# Mutations in a minibinder against an Acinetobacter DUF1311 protein

The target is a DUF1311 domain-containing protein from Acinetobacter.

Target sequence: MLFIFQYKSNRIKLNIFNYLLNMKKIGLSILLFLTGTSVYSESVYELAQVNCKKAATIASLAQTYRQLGIKASEATEKLMSVTVKMTNQDAREREEKQIFSIVQDAYTVSVYSDHSMKKQTISDFEERHYLECSQSFQNAIDNRNK

Starting binder sequence: MEEAFKKLVEALRKFASKAENKEELEKKIKEFEEKFKSGLLTMFDVLMIADAVMKEMLSKEEADEFYKALGEFLNVFP

Co-folded model of the target and the binder:
């Protein structure tokens, strides 16, 4: 099953070649341009946005479990399931530490019976984690430039 | 993996159809499907669509039903 996705990735390289052969009629030289530039143009702030959006998404899921009355141990287990396929041990351990910490934080928040309050609580928790992540990133950048 | 993906999408649409923002969620589900078909789907894409749909759930029973379909997909997703 996994080889199908890796085969498709290799086929993307082959498909680029086929698109080039077909583009003479359509003028799709833009495709070569797009494939050659995207990976290396991200700023450190763009990377921060991606990482902090991930942290905020985990926080939102954790708070959703909390507000639905799911036990912390079950929420932790479900969120940890996304790390089980990571092959880099250090990256996996960092992700697991992040999940464990976010779940502990989420479960200090009161559970509301009102659905509107649940949604607001989830949204506020998500935003707080995004902002904390963003501030930590900014601090690290500022300290490096001293 | 294609069968588990179909079941996940069915679950996504089932719960999205109950949501106040169902048109927005359907757009996100279509984008999710396109990424899968083109081989560009990432684990982060899975997390984001799961979050978007789970925010609209009203009960533990709904969350458990959805997570079963999600878990089956995650077992076969690289």
């Amino acid at each position: 099953m996994l080889f199908i996705f890796q085969y498709k990735s290799n086929r993307i390289k082959l498909n680029i070649f086929n698109y080039l052969l077909n583009m003479k009629k359509i003028g799709l030289s833009i495709l070569l341009f797009l494939t050659g530039t995207s990976v290396y143009s991200e700023s450190v702030y763009e990377l921060a946005q991606v990482n902090c959006k991930k942290a905020a998404t985990i926080a939102s899921l954790a708070q959703t479990y909390r507000q639905l009355g799911i036990k912390a141990s079950e929420a932790t287990e479900k969120l940890m399931s996304v790390t089980v396929k990571m092959t880099n041990q250090d990256a996996r351990e960092r992700e697991e530490k992040q999940i464990f910490s976010i779940v502990q934080d989420a479960y200090t928040v009161s559970v509301y019976s009102d659905h509107s309050m649940k949604k607001q609580t989830i949204s506020d928790f998500e935003e707080r984690h995004y902002l904390e992540c963003s501030q930590s990133f900014q601090n690290a950048i500022d300290n490096r430039n001293k | 993996m294609e069968e588990a993906f179909k079941k996940l999408v069915e679950a996504l649409r089932k719960f999205a159809s109950k949501a106040e923002n169902k048109e927005e969620l359907e757009k996100k589900i279509k984008e999710f499907e396109e990424k899968f078909k083109s081989g560009l789907l990432t684990m982060f894409d899975v997390l984001m669509i799961a979050d978007a749909v789970m925010k609209e759930m009203l009960s533990k029973e709904e969350a458990d039903e959805f997570y079963k379909a999600l878990g089956e997909f995650l077992n076969v997703f690289p």

All structures here, and the binding outcomes drawn from them, are computed rather than measured.

## 1. Lys55Thr

The Lys55Thr variant is predicted to bind far less tightly than the running best, here the starting design. In binder helix 3, Lys55 lies against target Ile122 and forms a salt bridge with target Glu126. Threonine is short and uncharged, so it probably supplies neither contact, although the variant cannot be placed reliably on the target. Lys55 stays.

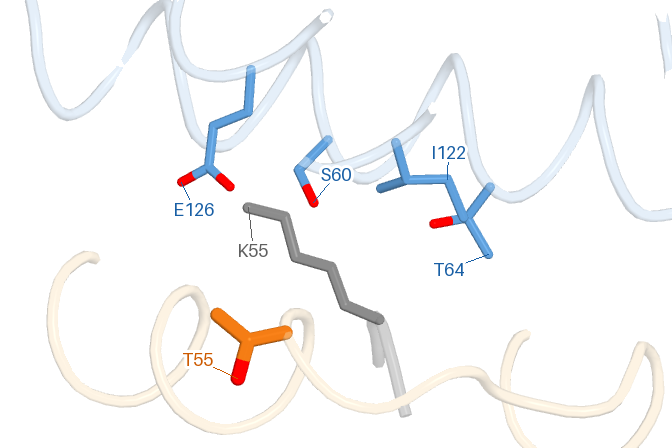
Lys55Thr with target Ser60, Thr64, Ile122 and Glu126, showing the old side chain in gray, the new one in orange and target residues in blue. Here and below, any dashes link polar atoms that lie close in one sampled model; the text goes by what most predictions agree on, which may be fewer bonds.

## 2. Asp64Gln

With Asp64Gln, predicted affinity stays near that of the running best. Asp64, in binder helix 4, sits close to the like-charged target Glu74, whereas glutamine hydrogen-bonds to it. The binder also shifts, and its Phe77 backbone gains a hydrogen bond to target Lys85. A neutral partner for Glu74 appears insufficient to help, and the mutation is dropped.

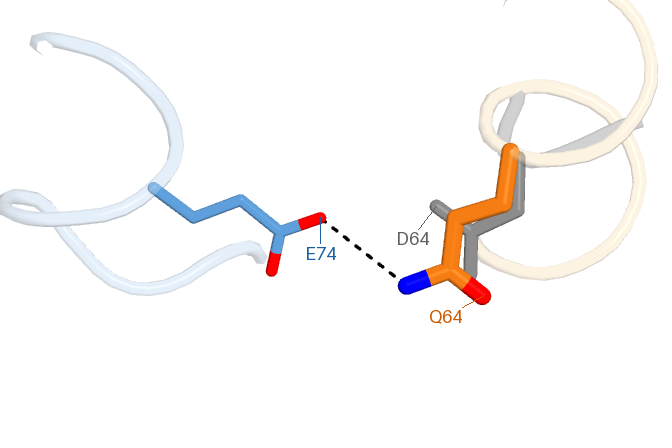
Asp64Gln beside target Glu74.

## 3. Asp51Asn/Glu56Lys

Asp51Asn/Glu56Lys signals a large loss of predicted affinity. In binder helix 3, Asn51 preserves the aspartate's packing against target Thr57 and Leu61 and its hydrogen bond to Ser60, while removing a negative charge near target Glu126. Lys56 gives up the salt bridge to target Lys119, and binder Lys55 slips off target Ile122. These lost contacts are plausible causes, but the two mutations are not separated. Neither is kept.

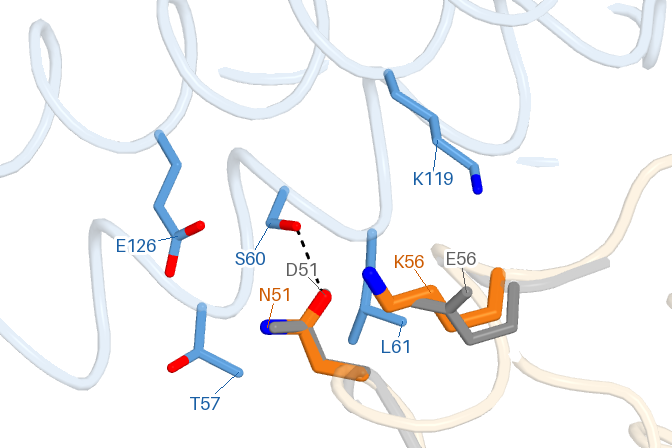
Asp51Asn/Glu56Lys with target Thr57, Ser60, Leu61, Lys119 and Glu126.

## 4. Met54Gln/Glu56Leu

As modelled, Met54Gln/Glu56Leu severely impairs recognition of the target. Met54, in binder helix 3, rests against target Thr64 and Tyr65, while binder Glu56 pairs with target Lys119. The variant makes a packing residue polar and a charged residue hydrophobic, and no dependable complex emerges. Either change could be responsible, and both are discarded.

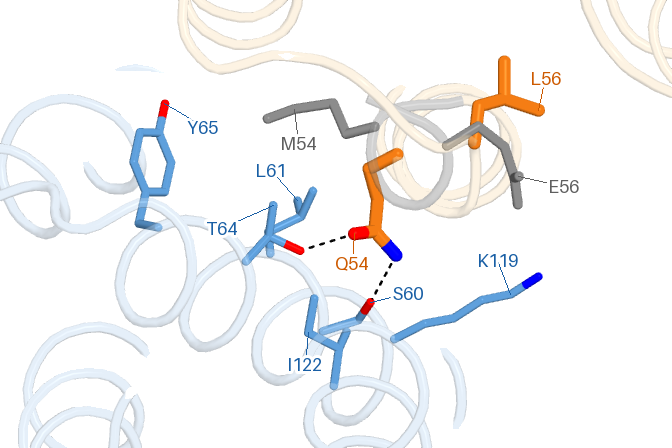
Met54Gln/Glu56Leu with target Ser60, Leu61, Thr64, Tyr65, Lys119 and Ile122.

## 5. Ala63Val

Should Ala63Val be adopted, the target is expected to be held about equally tightly. Ala63, in binder helix 4, only grazes target Leu68 and Ile70, and the larger valine settles against Ile70. As the binder moves, its Met54 reaches target Leu61, its Asp64 pairs with target Lys78, and its Leu74 backbone hydrogen-bonds to target Lys85. Binder Lys55 leaves target Ile122, which may offset these gains. Ala63 stays.

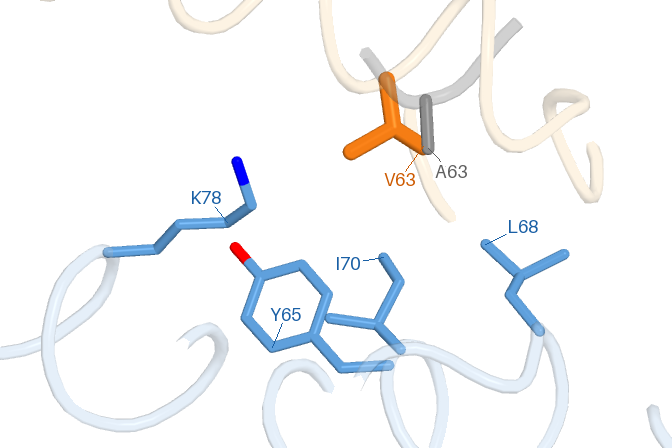
Ala63Val with target Tyr65, Leu68, Ile70 and Lys78.

## 6. Phe36Trp

The Phe36Trp variant is predicted to bind about as tightly as the running best. Neither aromatic side chain makes a lasting target contact from this site in binder helix 2, which probably explains the tolerance. A change in placement lets the binder's Phe77 backbone hydrogen-bond to target Lys85, without evident benefit. The mutation is not kept.

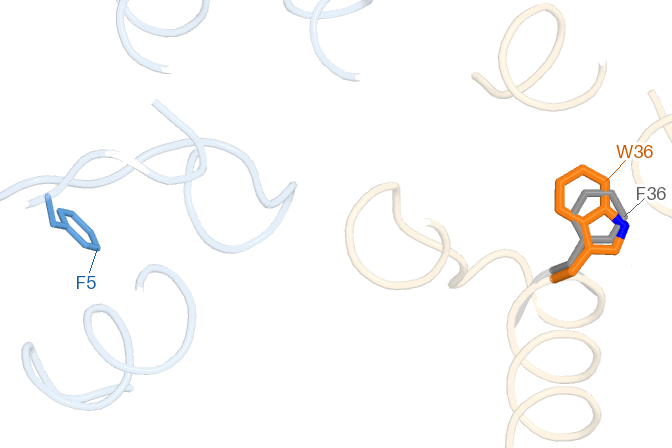
Phe36Trp with target Phe5.

## 7. Lys37Gln/Phe77Glu

With Lys37Gln/Phe77Glu, computed affinity falls below that of the running best. Position 37, in binder helix 2, has no stable target contact in either form, and position 77, in the binder's terminal loop, only brushes target Lys85. Glutamate forms no salt bridge there despite its complementary charge. The binder shifts, but the contacts do not explain the loss. Both mutations are dropped.

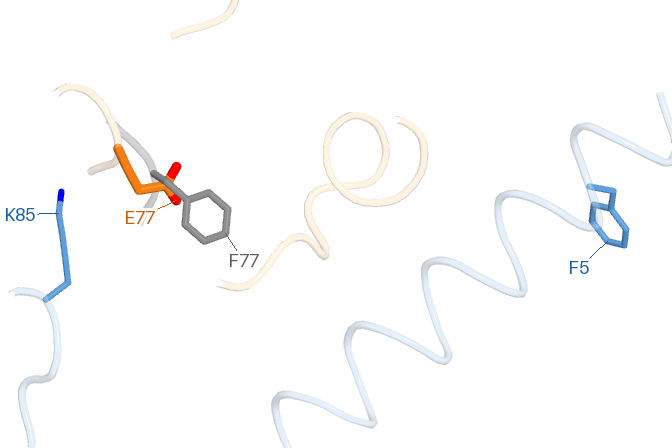
Phe77Glu with target Phe5 and Lys85.

## 8. Glu56Asp

Glu56Asp registers as roughly neutral for predicted affinity. Aspartate is one carbon shorter than glutamate but still forms the salt bridge to target Lys119, and in the repositioned binder Glu20 pairs with the same lysine. Either acid thus seems adequate at position 56. The running best retains Glu56.

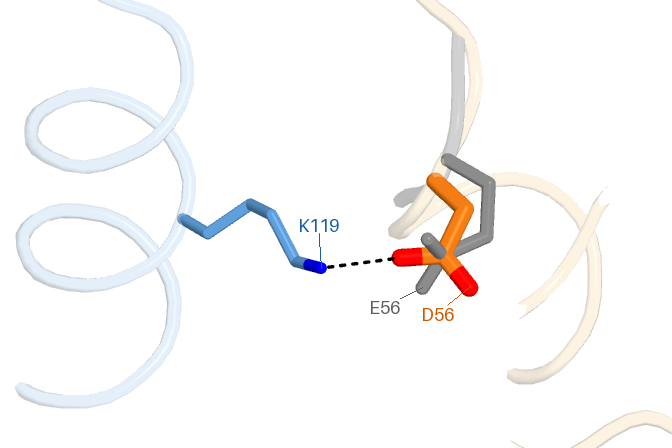
Glu56Asp with target Lys119.

## 9. Glu56Val

Per the model, Glu56Val impairs recognition of the target. Valine cannot pair with target Lys119 and finds no other consistent contact as the binder shifts. Set beside the tolerated aspartate, this single mutation suggests that the negative charge is what matters at binder position 56. Glu56 again stays.

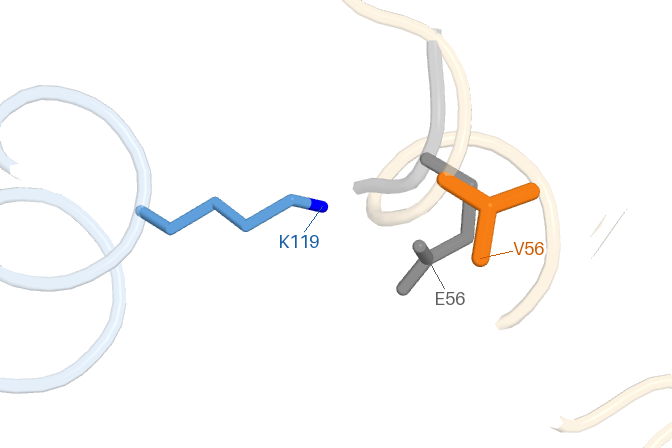
Glu56Val with target Lys119.

## 10. Met48Gln/Met57Leu

With Met48Gln/Met57Leu in place, the target is expected to be held more tightly. Both binder sites are peripheral before and after: position 48, in helix 3, skims target Thr57, and position 57, in the following loop, skims target Leu68 and His115. The binder resettles so that its Met54 also meets target Leu61. This hydrophobic contact may contribute, although it also appears with Ala63Val without a net gain. Neither mutation can be credited alone, and both enter the running best.

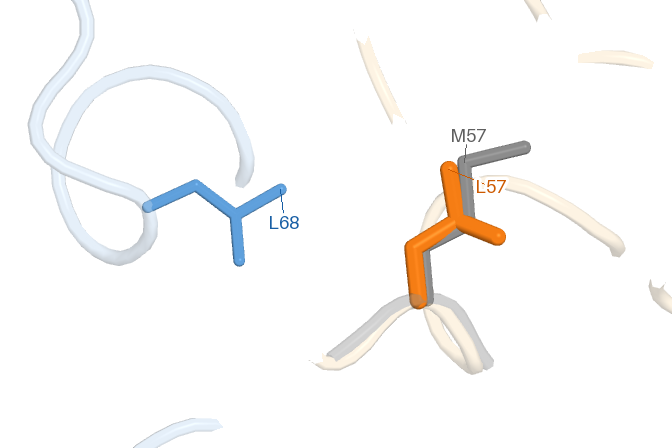
Met57Leu with target Leu68.

## 11. Met54Val/Ser59Leu

The Met54Val/Ser59Leu variant is predicted to bind far less tightly than the running best. Binder Met54 spans target Leu61, Thr64 and Tyr65, whereas Ser59, in the binder loop, has only marginal contact with target Leu68. Short, branched valine may be unable to cover the methionine's patch. However, the variant has no trustworthy bound arrangement, and an effect of Leu59 cannot be excluded. Both mutations are discarded.

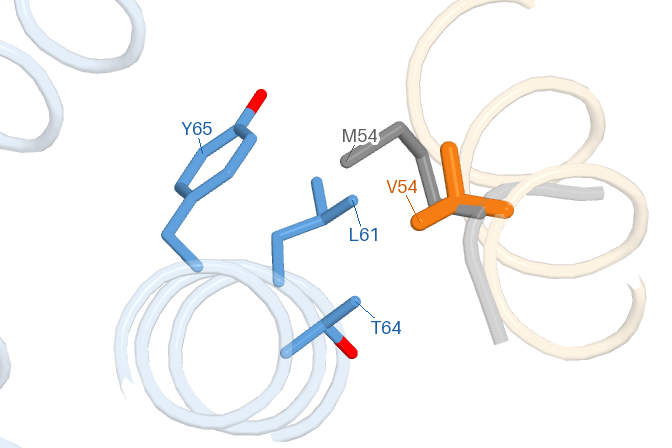
Met54Val with target Leu61, Thr64 and Tyr65.

## 12. Asp64Arg

With Asp64Arg, predicted affinity improves over the running best. Aspartate places a negative charge beside target Glu74, and arginine turns that repulsion into a salt bridge, with no contact changes elsewhere. Since glutamine makes little difference in the starting design, the benefit probably comes from supplying an opposite charge rather than simply removing the acid. Arg64 is carried forward.

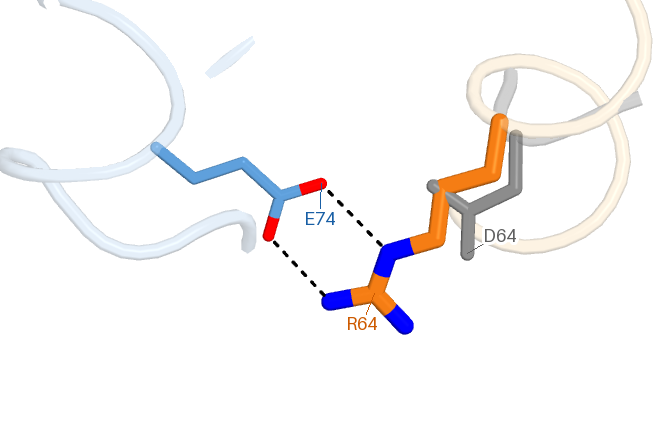
Asp64Arg beside target Glu74.

## 13. Phe44Leu

Phe44Leu signals a gain in computed affinity. In binder helix 3, leucine lies against target Lys53 and Lys54, as phenylalanine does. Binder Leu47 gains packing with target Lys54, and binder Leu74 with target Ser81, while the binder's Asn75 backbone loses its hydrogen bond to target Lys85. The smaller side chain may let the helices seat more closely while still covering the nonpolar stems of the lysines. Leu44 joins the running best.

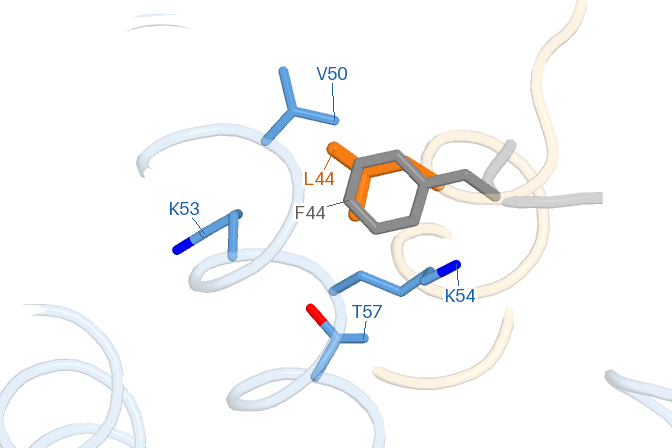
Phe44Leu with target Val50, Lys53, Lys54 and Thr57.

## 14. Arg64Phe

As modelled, Arg64Phe weakens recognition of the target. Binder Arg64 both leans on target Glu74 and forms a salt bridge with it. Phenylalanine preserves the packing and extends it to target Ile70, but carries no charge. The added hydrophobic contact apparently does not make up for the lost ion pair, and Arg64 stays.

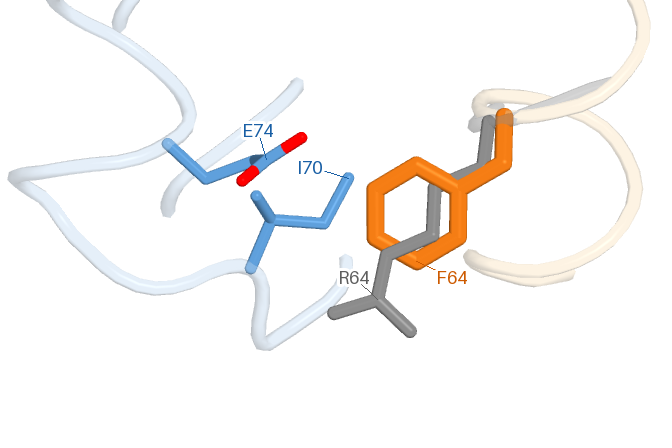
Arg64Phe with target Ile70 and Glu74.

## 15. Gly71Ala

Should Gly71Ala be adopted, the predicted hold on the target remains about the same. Gly71, in binder helix 4, has no persistent target contact, and the added methyl group only just reaches target Ser81. Alanine generally suits a helix better than glycine, but neither that nor the faint contact seems to matter here. Gly71 stays.

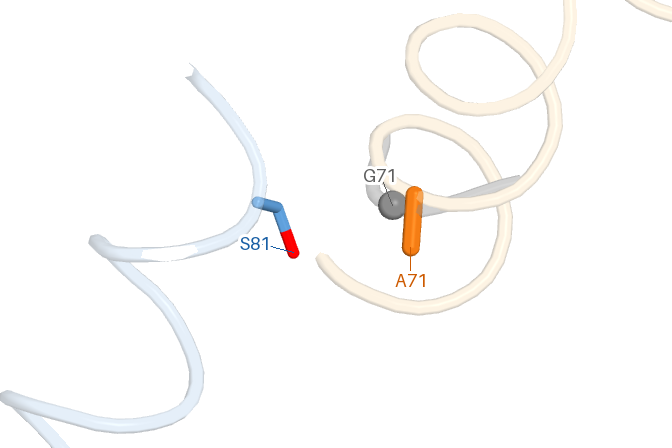
Gly71Ala with target Ser81.

## 16. Lys60Phe/Pro78Ile

The Lys60Phe/Pro78Ile variant is predicted to bind far less tightly than the running best. Lys60, in binder helix 4, rests on target Ile70, and the binder's terminal Pro78 lightly touches target Lys85. A rigid ring may fit poorly where flexible lysine lies, but the variant's placement is too uncertain to show this, and either mutation could contribute. Neither is kept.

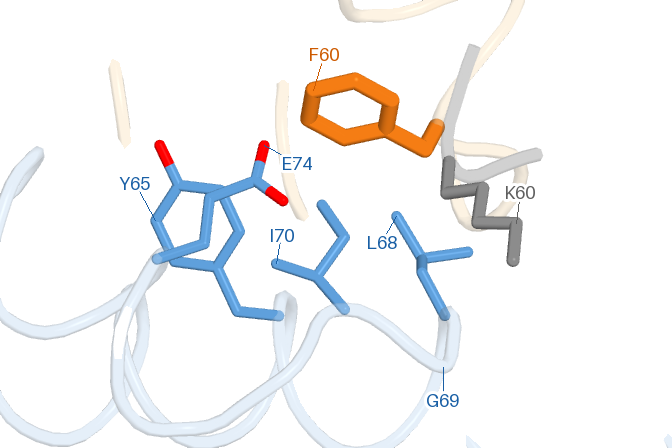
Lys60Phe, laid onto the earlier design's pose, with target Tyr65, Leu68, Gly69, Ile70 and Glu74.

## Overall best design

The best design is Phe44Leu/Met48Gln/Met57Leu/Asp64Arg. It is predicted to bind far better than the starting design, and its interface is modelled with confidence.

Final binder sequence: MEEAFKKLVEALRKFASKAENKEELEKKIKEFEEKFKSGLLTMLDVLQIADAVMKELLSKEEAREFYKALGEFLNVFP

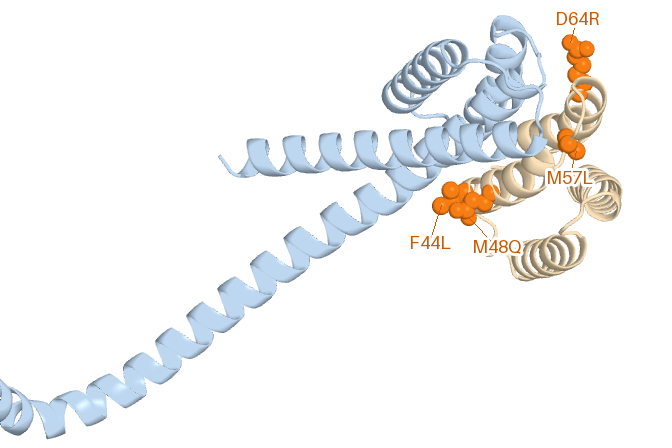
The whole final complex, with the target in pale blue, the binder in pale orange and side chains that differ from the start as orange spheres.

## What the target wants from a binder

The predictions favor complementary charges at the binder's salt-bridging positions: lysine at 55 for target Glu126, either acid at 56 for target Lys119, and arginine at 64 for target Glu74. For packing, they favor leucine over phenylalanine at 44, against target Lys53 and Lys54, and probably a long hydrophobic side chain at 54, across target Leu61, Thr64 and Tyr65. Binder Gln48 and Leu57 are supported only as a pair.

Binder Leu47, Asp51, Leu58, Lys60, Tyr67 and Leu74 complete the interface, with Asp51 hydrogen-bonding to target Ser60, and Tyr67 to target Ser81 and the Lys78 backbone. None is mutated alone, so retaining them is a cautious default.

The predictions argue against removing the charge at 55, 56 or 64 and, less directly, against a short or polar residue at 54. Extra bulk at 36, 63 or 71 brings no predicted gain in affinity, even where new contacts appear.